Researcher: The target is a HicB family antitoxin from a Chloroflexota type II toxin-antitoxin system: MDRIIYSIEESILDGTYQAYCPELIITSFGDTSDEAKESLRREIGSYLEDCEELGVLDDVLIEAGFYDNDEVWMSSLVTPPKEPKITII

The starting binder is an antibody Fv: VH: EVQLVQSGAEVKKPGSSVKVSCKASGYSFRYSEISWVRQAPGQGLEWMGEIYLKYDFTYYAQKFQGRVTITADESTSTAYMELSSLRSEDTAVYYCARPGPDQRGALAYWGQGTLVTVSS VL: NFMLTQPHSVSESPGKTVTISCTRSSGDISRNGVQWYQQRPGSAPTTVIYRGIFRPSGVPDRFSGSIDSSSNSASLTISGLKTEDEADYYCQSQDLGILPRVFGGGTKLTVL

Structure prediction before any mutation:
């Protein structure tokens, strides 16, 4: 599996920590921020593996706004800011 | 193939409760969200809430907070929506719907709908 | 929360093109994605556009979607109108992540 750089949005929803990937529209939850983010990484990994087995991975990533910079699939939502927080699978 | 099959039509009196079931087949129920959406006669679609089975987490539209309860039974692949303190304005077709592995963001699969009529 | 505003009805002749608008009251429509559903009388809705511009398999390419960030709106365009396109059309978007889901009021398309 190629490496992918995607964004994470965090919130607290009805007392539970939420971690959300807006590019892929995948969410997860946990008792702590770290647990929610780790669960999100696993959900994304599983989803992308399914897409790869179906032969649609590149199409899904392009639809989600990722672009291939010859090393990783980079989200168009992730800019090179001064100090970015980026999650790599 | 994914199917969502709902329980049959109900006629209820004001002040009572209704519980509608939605049985999923063809795709793993455990790894998917289930939304409930209603439609009053001649009116538009109205989102009521959603359950995330993997996380045992449910989120409700504010309009229905306190009156709606969404649950699921993984062993039977069935989701439930219960609406209490029924009023005549709750007369509607109630749908369950879920996203698929494709069409991310959309509710790709819908049940056939359950008519709930609230009349005295 | 936010609202999605659609025209109540639109009509056009077979073979022509119609555009149905969906304007979001607050929050950036382009960030949260927009889905379009078709609902024929007596049936559950079906998806015709997801994430603003994509068609599910089996939806004719005469259906297209677009996003206009400057007006905070989405559009569904149906070209080459057929009588079978006569239906109600709903846009749907989400706030902060995937919840809550919000539907527009719906647009009745009449093909004359």
């Amino acid at each position: 599996m190629d490496r992918i750089i995607y964004s994470i949005e965090e919130s607290i929803l009805d007392g539970t920590y939420q971690a959300y990937c807006p590019e892929l529209i995948i969410t997860s939850f946990g008792d702590t921020s770290d647990e929610a983010k780790e669960s999100l990484r696993r959900e994304i990994g599983s989803y992308l593996e399914d897409c790869e087995e179906l032969g649609v991975l590149d199409d899904v990533l392009i639809e989600a706004g990722f672009y291939d910079n010859d090393e990783v699939w980079m989200s168009s939502l992730v800019t090179p800011p001064k100090e970015p927080k980026i999650t790599i699978i | 193939e994914v199917q969502l099959v709902q329980s049959g039509a109900e006629v209820k009196k004001p002040g009572s409760s209704v519980k509608v079931s939605c049985k999923a087949s063809g795709y793993s129920f455990r790894y998917s969200e289930i939304s409930w959406v209603r439609q009053a006669p001649g009116q538009g679609l109205e989102w009521m809430g959603e359950i995330y089975l993997k996380y045992d987490f449910t989120y409700y539209a504010q309009k229905f907070q306190g009156r709606v309860t969404i649950t699921a039974d993984e062993s039977t692949s069935t989701a439930y929506m219960e609406l209490s303190s029924l009023r005549s304005e709750d007369t509607a077709v109630y749908y369950c719907a879920r996203p698929g592995p494709d069409q991310r963001g959309a509710l790709a699969y819908w049940g056939q709908g359950t008519l709930v009529t609230v009349s005295s | 929360n936010f609202m999605l505003t659609q025209p109540h009805s639109v009509s056009e002749s077979p073979g022509k093109t119609v555009t149905i608008s969906c304007t979001r009251s607050s929050g950036d429509i382009s960030r949260n994605g927009v889905q379009w559903y078709q609902q024929r009388p007596g049936s559950a809705p079906t998806t015709v556009i997801y994430r603003g511009i994509f068609r599910p398999s089996g939806v004719p390419d005469r259906f297209s979607g677009s996003i206009d960030s400057s007006s905070n709106s989405a559009s569904l365009t149906i070209s080459g109108l057929k009588t079978e396109d006569e239906a109600d059309y709903y846009c749907q978007s989400q706030d902060l992540g995937i919840l809550p889901r919000v539907f527009g009021g719906g647009t009745k398309l009449t093909v004359l």

What does the site look like?

Modeller: It spans strands carrying L13, Y20, I25 and F29, and helices carrying E43, Y47, D50, V56 and E63. Target residues have no prefix, while H: and L: mark the binder's heavy and light chains, each numbered sequentially. All structures and binding effects here are computed, not measured.

Researcher: Does H:D102V leave the target more firmly bound?

Modeller: Yes, firmer binding is predicted. The aspartate in CDR-H3 has no stable partner, whereas valine rests against V56, which suggests that this spot suits a nonpolar side chain. This mutant becomes the parent sequence.

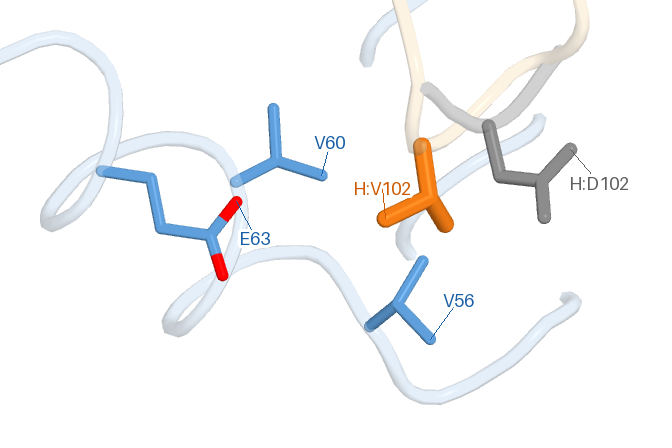
H:D102V near V56, V60 and E63, with the old side chain gray, the new one orange and target residues blue. Dashes in these pictures mark polar contacts in a single prediction; some don't hold up in repeat predictions, and the text doesn't count them.

Researcher: Say whether H:Y27K + H:Y52S + L:R31K raises binding.

Modeller: It doesn't; predicted binding falls sharply. In the parent sequence, H:Y27 grazes L54, H:Y52 lies against T27 and F29, and L:R31 forms a salt bridge with E9. Losing the H:Y52 ring may matter, but the mutant cannot be placed reliably.

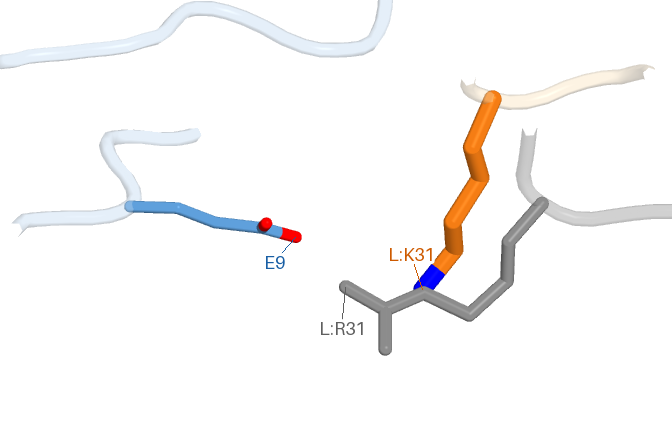
L:R31K beside E9.

Researcher: Is binding better or worse with H:Y27N + H:Y52R + H:V102A?

Modeller: Far worse, by prediction, with no dependable structure. Arginine puts a charge where tyrosine meets F29, and alanine shortens the side chain that reaches V56. Neither effect can be separated from that of H:Y27N.

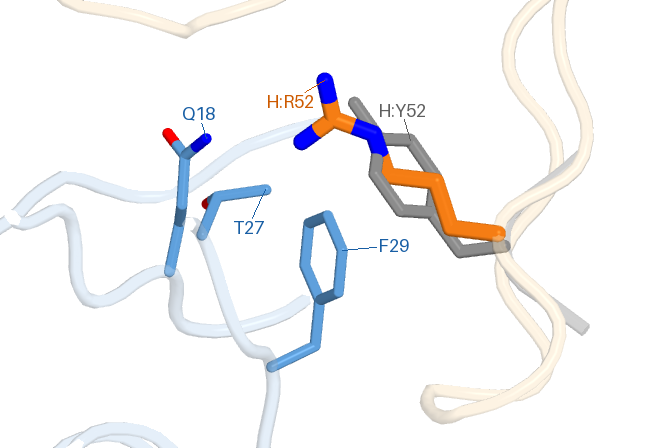
H:Y52R overlaid on the parent sequence's pose, near Q18, T27 and F29.

Researcher: Might H:R30S + H:Y52Q + H:R104L bind more poorly?

Modeller: Yes, much poorer binding is expected, and the new contacts are uncertain. The substitutions remove the charge pairing H:R30 with D50, the H:Y52 ring, and the H:R104 side chain, which lies along I25 and Y47 and hydrogen-bonds to the I25 backbone.

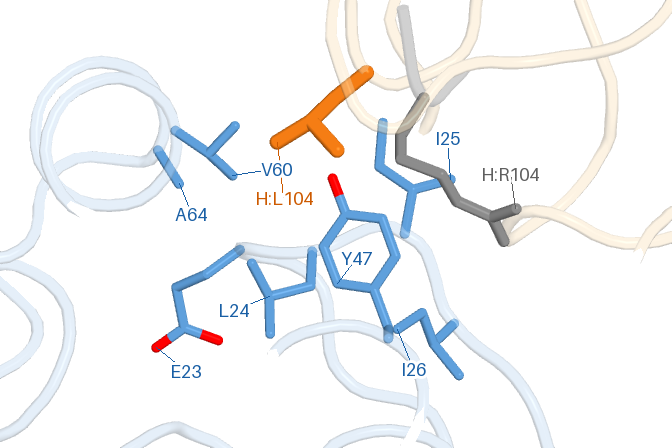
H:R104L amid I25, Y47, V60 and A64.

Researcher: Should L:G97L be avoided?

Modeller: Not necessarily; it is modelled as neutral, so the parent sequence stays. This CDR-L3 glycine bonds to S11 through its backbone, while leucine leans on E9 and Y20 instead, perhaps an even trade.

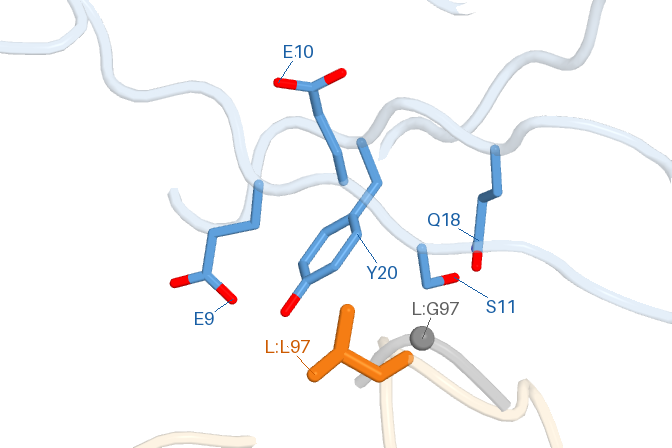
L:G97L near E9, S11 and Y20.

Researcher: In which direction does H:R30Y + L:F54E + L:L99Q push binding?

Modeller: Steeply downward in the prediction. H:R30 gives up its charge beside D50, L:F54 turns acidic next to E63, and L:L99 turns polar against L13. Repulsion and lost hydrophobic contact are plausible, though no trustworthy pose confirms them.

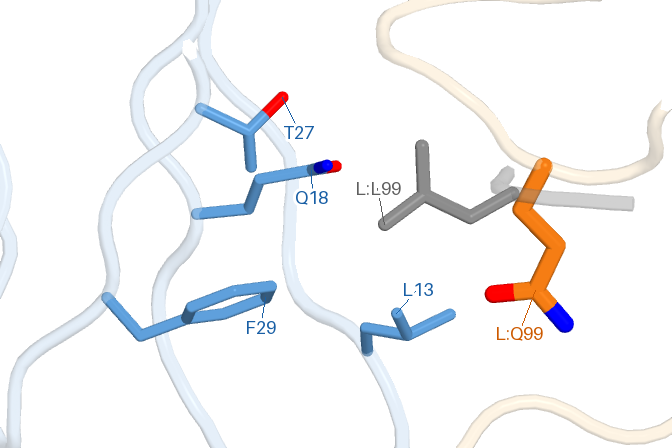
L:L99Q near L13, Q18 and F29.

Researcher: Does H:F57Y + H:R104H hold the target more firmly?

Modeller: No, far less firmly, as computed, and its placement is unresolved. Tyrosine adds a hydroxyl where H:F57 meets L13, T16 and F29, while histidine may be too short to reach the I25 backbone as arginine does. Either could be responsible.

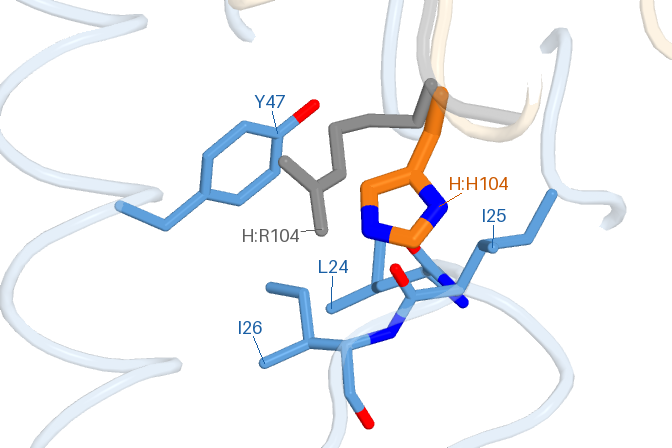
H:R104H overlaid on the parent sequence's pose, near I25 and Y47.

Researcher: Say whether H:K54S + L:L96K raises binding.

Modeller: It doesn't; predicted binding is flat, and neither is kept. Serine replaces the salt bridge to E43 with a hydrogen bond, and L:K96 only brushes Y20, where leucine rests. H:Y55 gains bonds to D31, which may compensate.

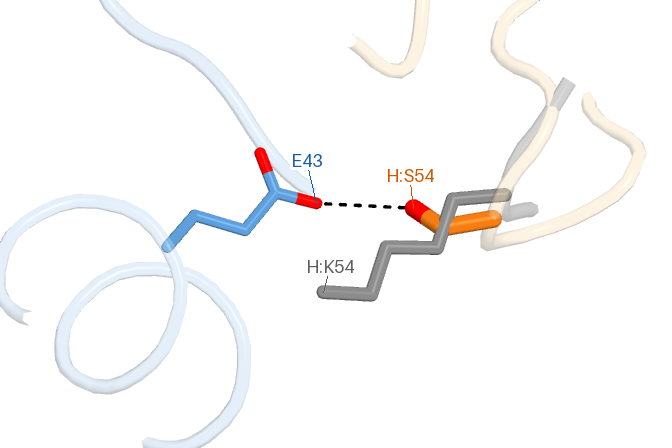
H:K54S beside E43.

Researcher: Tell me whether H:P101L + L:G97Q binds better or worse.

Modeller: Far better, by prediction, and it becomes the parent sequence. H:L101 keeps proline's backbone bond to Y47 and its contact with L54, and also fits against Y47, D50 and C51. L:Q97 hydrogen-bonds to S11 and Q18 while lying against Y20. Fuller packing on the helix and polar pairing on the strands may both contribute.

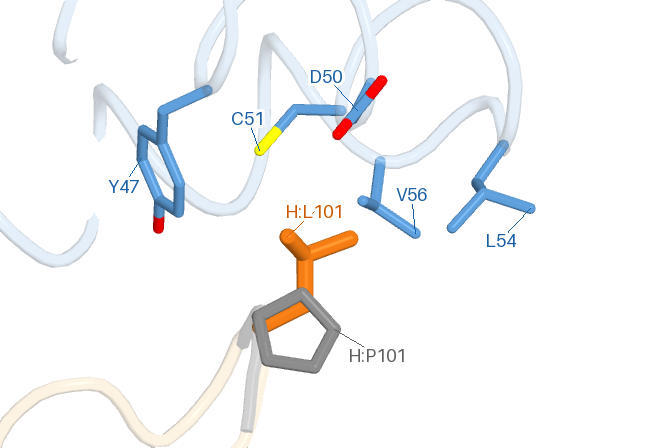
H:P101L among Y47, D50, C51 and L54.

Researcher: Might H:F57V + L:S30Q bind more poorly?

Modeller: Yes, poorer binding is expected. Valine retains F29 but loses the ring's reach to L13 and T16, and the binder shifts. Neither L:S30 nor L:Q30 engages the target steadily, so the missing ring is the likelier cause.

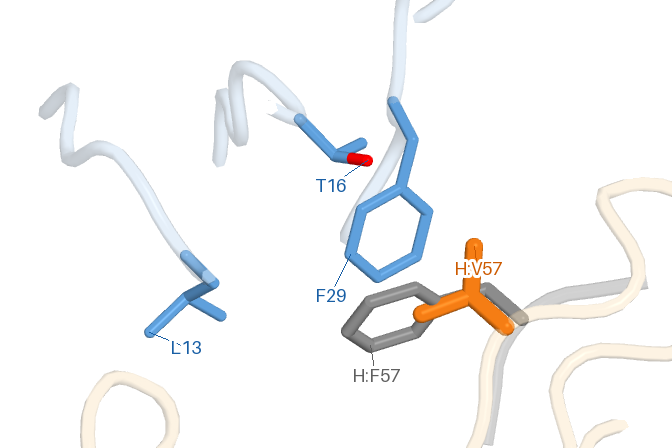
H:F57V near L13, T16 and F29.

Researcher: Should H:R104L + L:R51N be avoided?

Modeller: Yes, computed binding drops greatly, leaving no credible pose. Both arginines touch I25 and bond to the target backbone, H:R104 at I25 and L:R51 at E23. Leucine's side chain cannot donate a hydrogen bond, and asparagine probably lacks the reach.

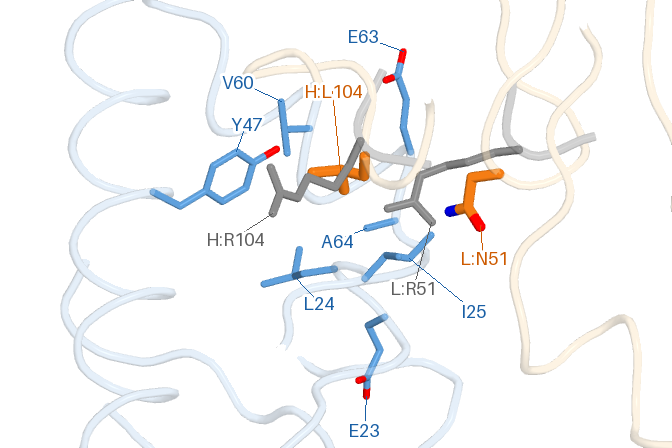
H:R104L + L:R51N around E23, I25, Y47 and E63.

Researcher: In which direction does L:S30G push binding?

Modeller: Nowhere; predicted binding stays put. Neither residue makes a lasting target contact from this CDR-L1 position, and the parent sequence keeps serine.

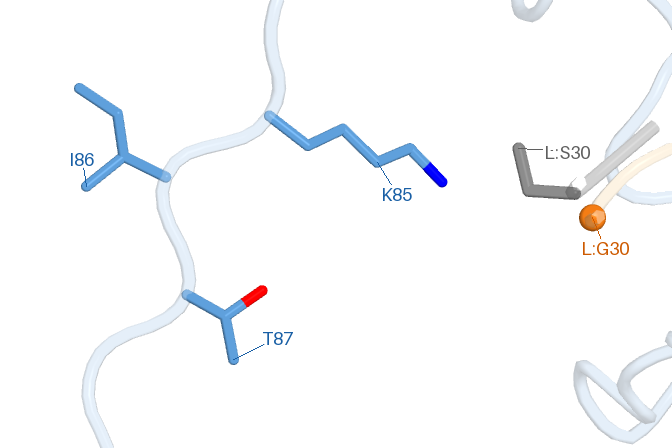
L:S30G with target residues K85, I86 and T87.

Researcher: Is the target held more firmly with H:L101I + H:G105Y?

Modeller: No, much less firmly in the model. Isoleucine, branched closer to the backbone, only skims Y47 and L54, where leucine fits closely. H:Y105 takes up contacts with I25 and the E23 backbone just as L:R51 loses them, so the added ring may simply displace a useful neighbour.

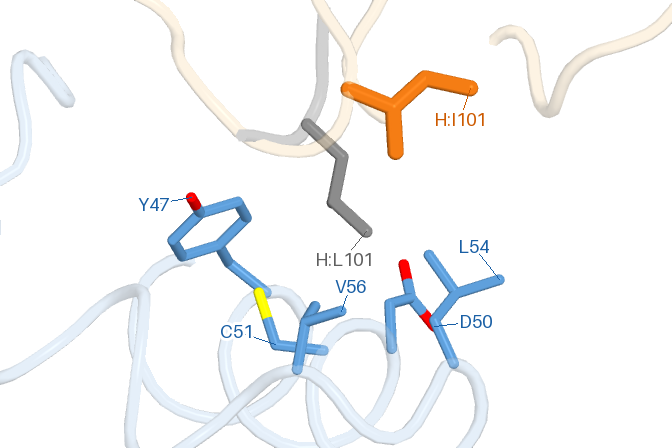
H:L101I among Y47, D50, C51 and L54.

Researcher: Say whether H:Y31R + H:L53I + L:P100I raises binding.

Modeller: It does, by prediction, and all three enter the parent sequence. H:R31 forms a salt bridge with D50, where tyrosine has no regular partner. The other two positions stay off the target before and after. The charge pair is the visible explanation, but they could help by shaping their loops.

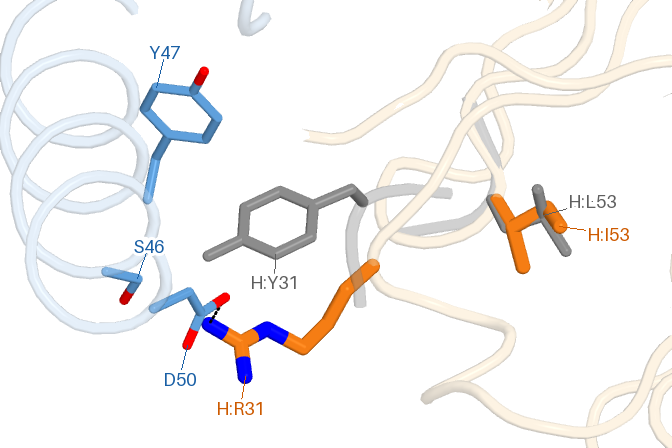
H:Y31R + H:L53I with S46, Y47 and D50.

Researcher: Is H:R104I + L:F54Y + L:L99Y better or worse for binding?

Modeller: Worse, as modelled. Isoleucine touches L24, I25 and A64 but forfeits arginine's bond to the I25 backbone and its contact with Y47. The H:R31 salt bridge also disappears. Both tyrosines preserve the earlier contacts, and L:Y99 adds a bond to Q18, apparently too little to compensate.

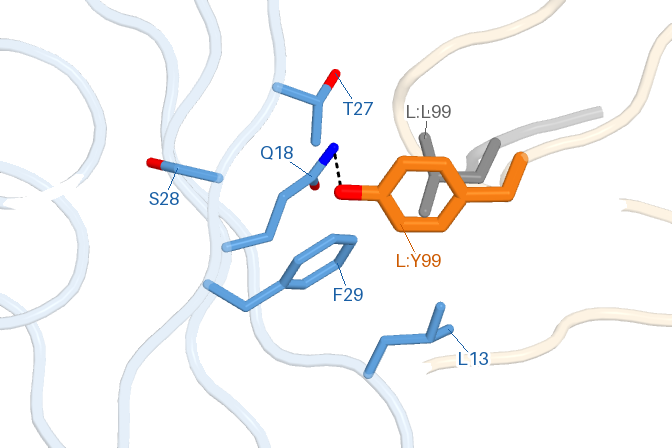
L:L99Y near L13, Q18 and F29.

Researcher: Might H:V102Y + L:Q97T bind more poorly?

Modeller: Yes, weaker binding is expected. Tyrosine meets V56 and V60 just as valine does, while neighbouring H:L101 loses its Y47 bond and C51 contact, possibly through crowding. Threonine loses glutamine's bond to S11 and scarcely reaches Y20.

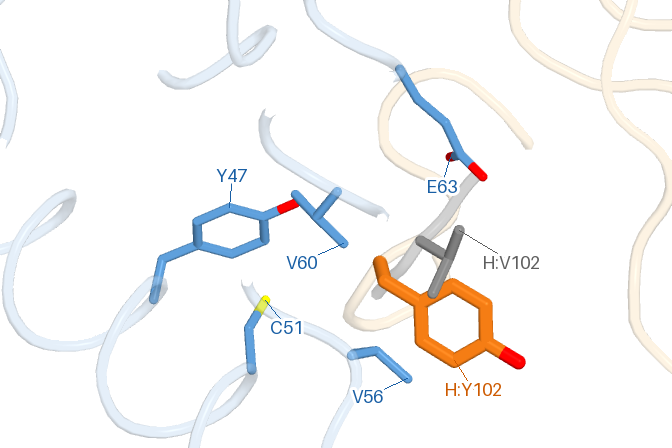
H:V102Y near Y47, C51, V56 and V60.

Researcher: Which design comes out best?

Modeller: The one carrying H:Y31R + H:L53I + H:P101L + H:D102V + L:G97Q + L:P100I. It has a confidently modelled interface and is predicted to bind far better than the start: VH: EVQLVQSGAEVKKPGSSVKVSCKASGYSFRRSEISWVRQAPGQGLEWMGEIYIKYDFTYYAQKFQGRVTITADESTSTAYMELSSLRSEDTAVYYCARPGLVQRGALAYWGQGTLVTVSS VL: NFMLTQPHSVSESPGKTVTISCTRSSGDISRNGVQWYQQRPGSAPTTVIYRGIFRPSGVPDRFSGSIDSSSNSASLTISGLKTEDEADYYCQSQDLQILIRVFGGGTKLTVL

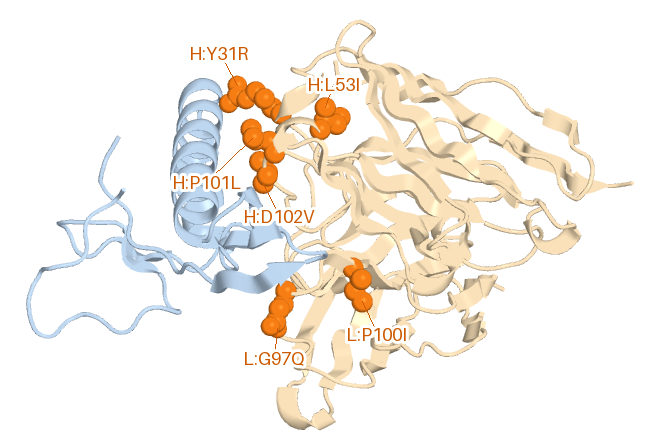
The final complex, with the target pale blue, the binder pale orange and side chains that differ from the start as orange spheres.

Researcher: What does this target want from a binder?

Modeller: The predictions favor aliphatic CDR-H3 residues against the helices: H:L101 at Y47, C51 and L54, and H:V102 at V56 and V60, though only valine's benefit is isolated. On the strands they favor aromatic H:Y52 and H:F57 around F29, nonpolar L:L99 at L13, and polar L:Q97 by S11 and Y20. Arginine suits H:R31, opposite acidic D50, and H:R104 and L:R51, which reach the target backbone.

They argue against shrinking those rings, replacing the backbone-binding arginines, adding bulky rings to CDR-H3 or placing an acid beside E63. Each of those cautions is inferred from mutants with several substitutions.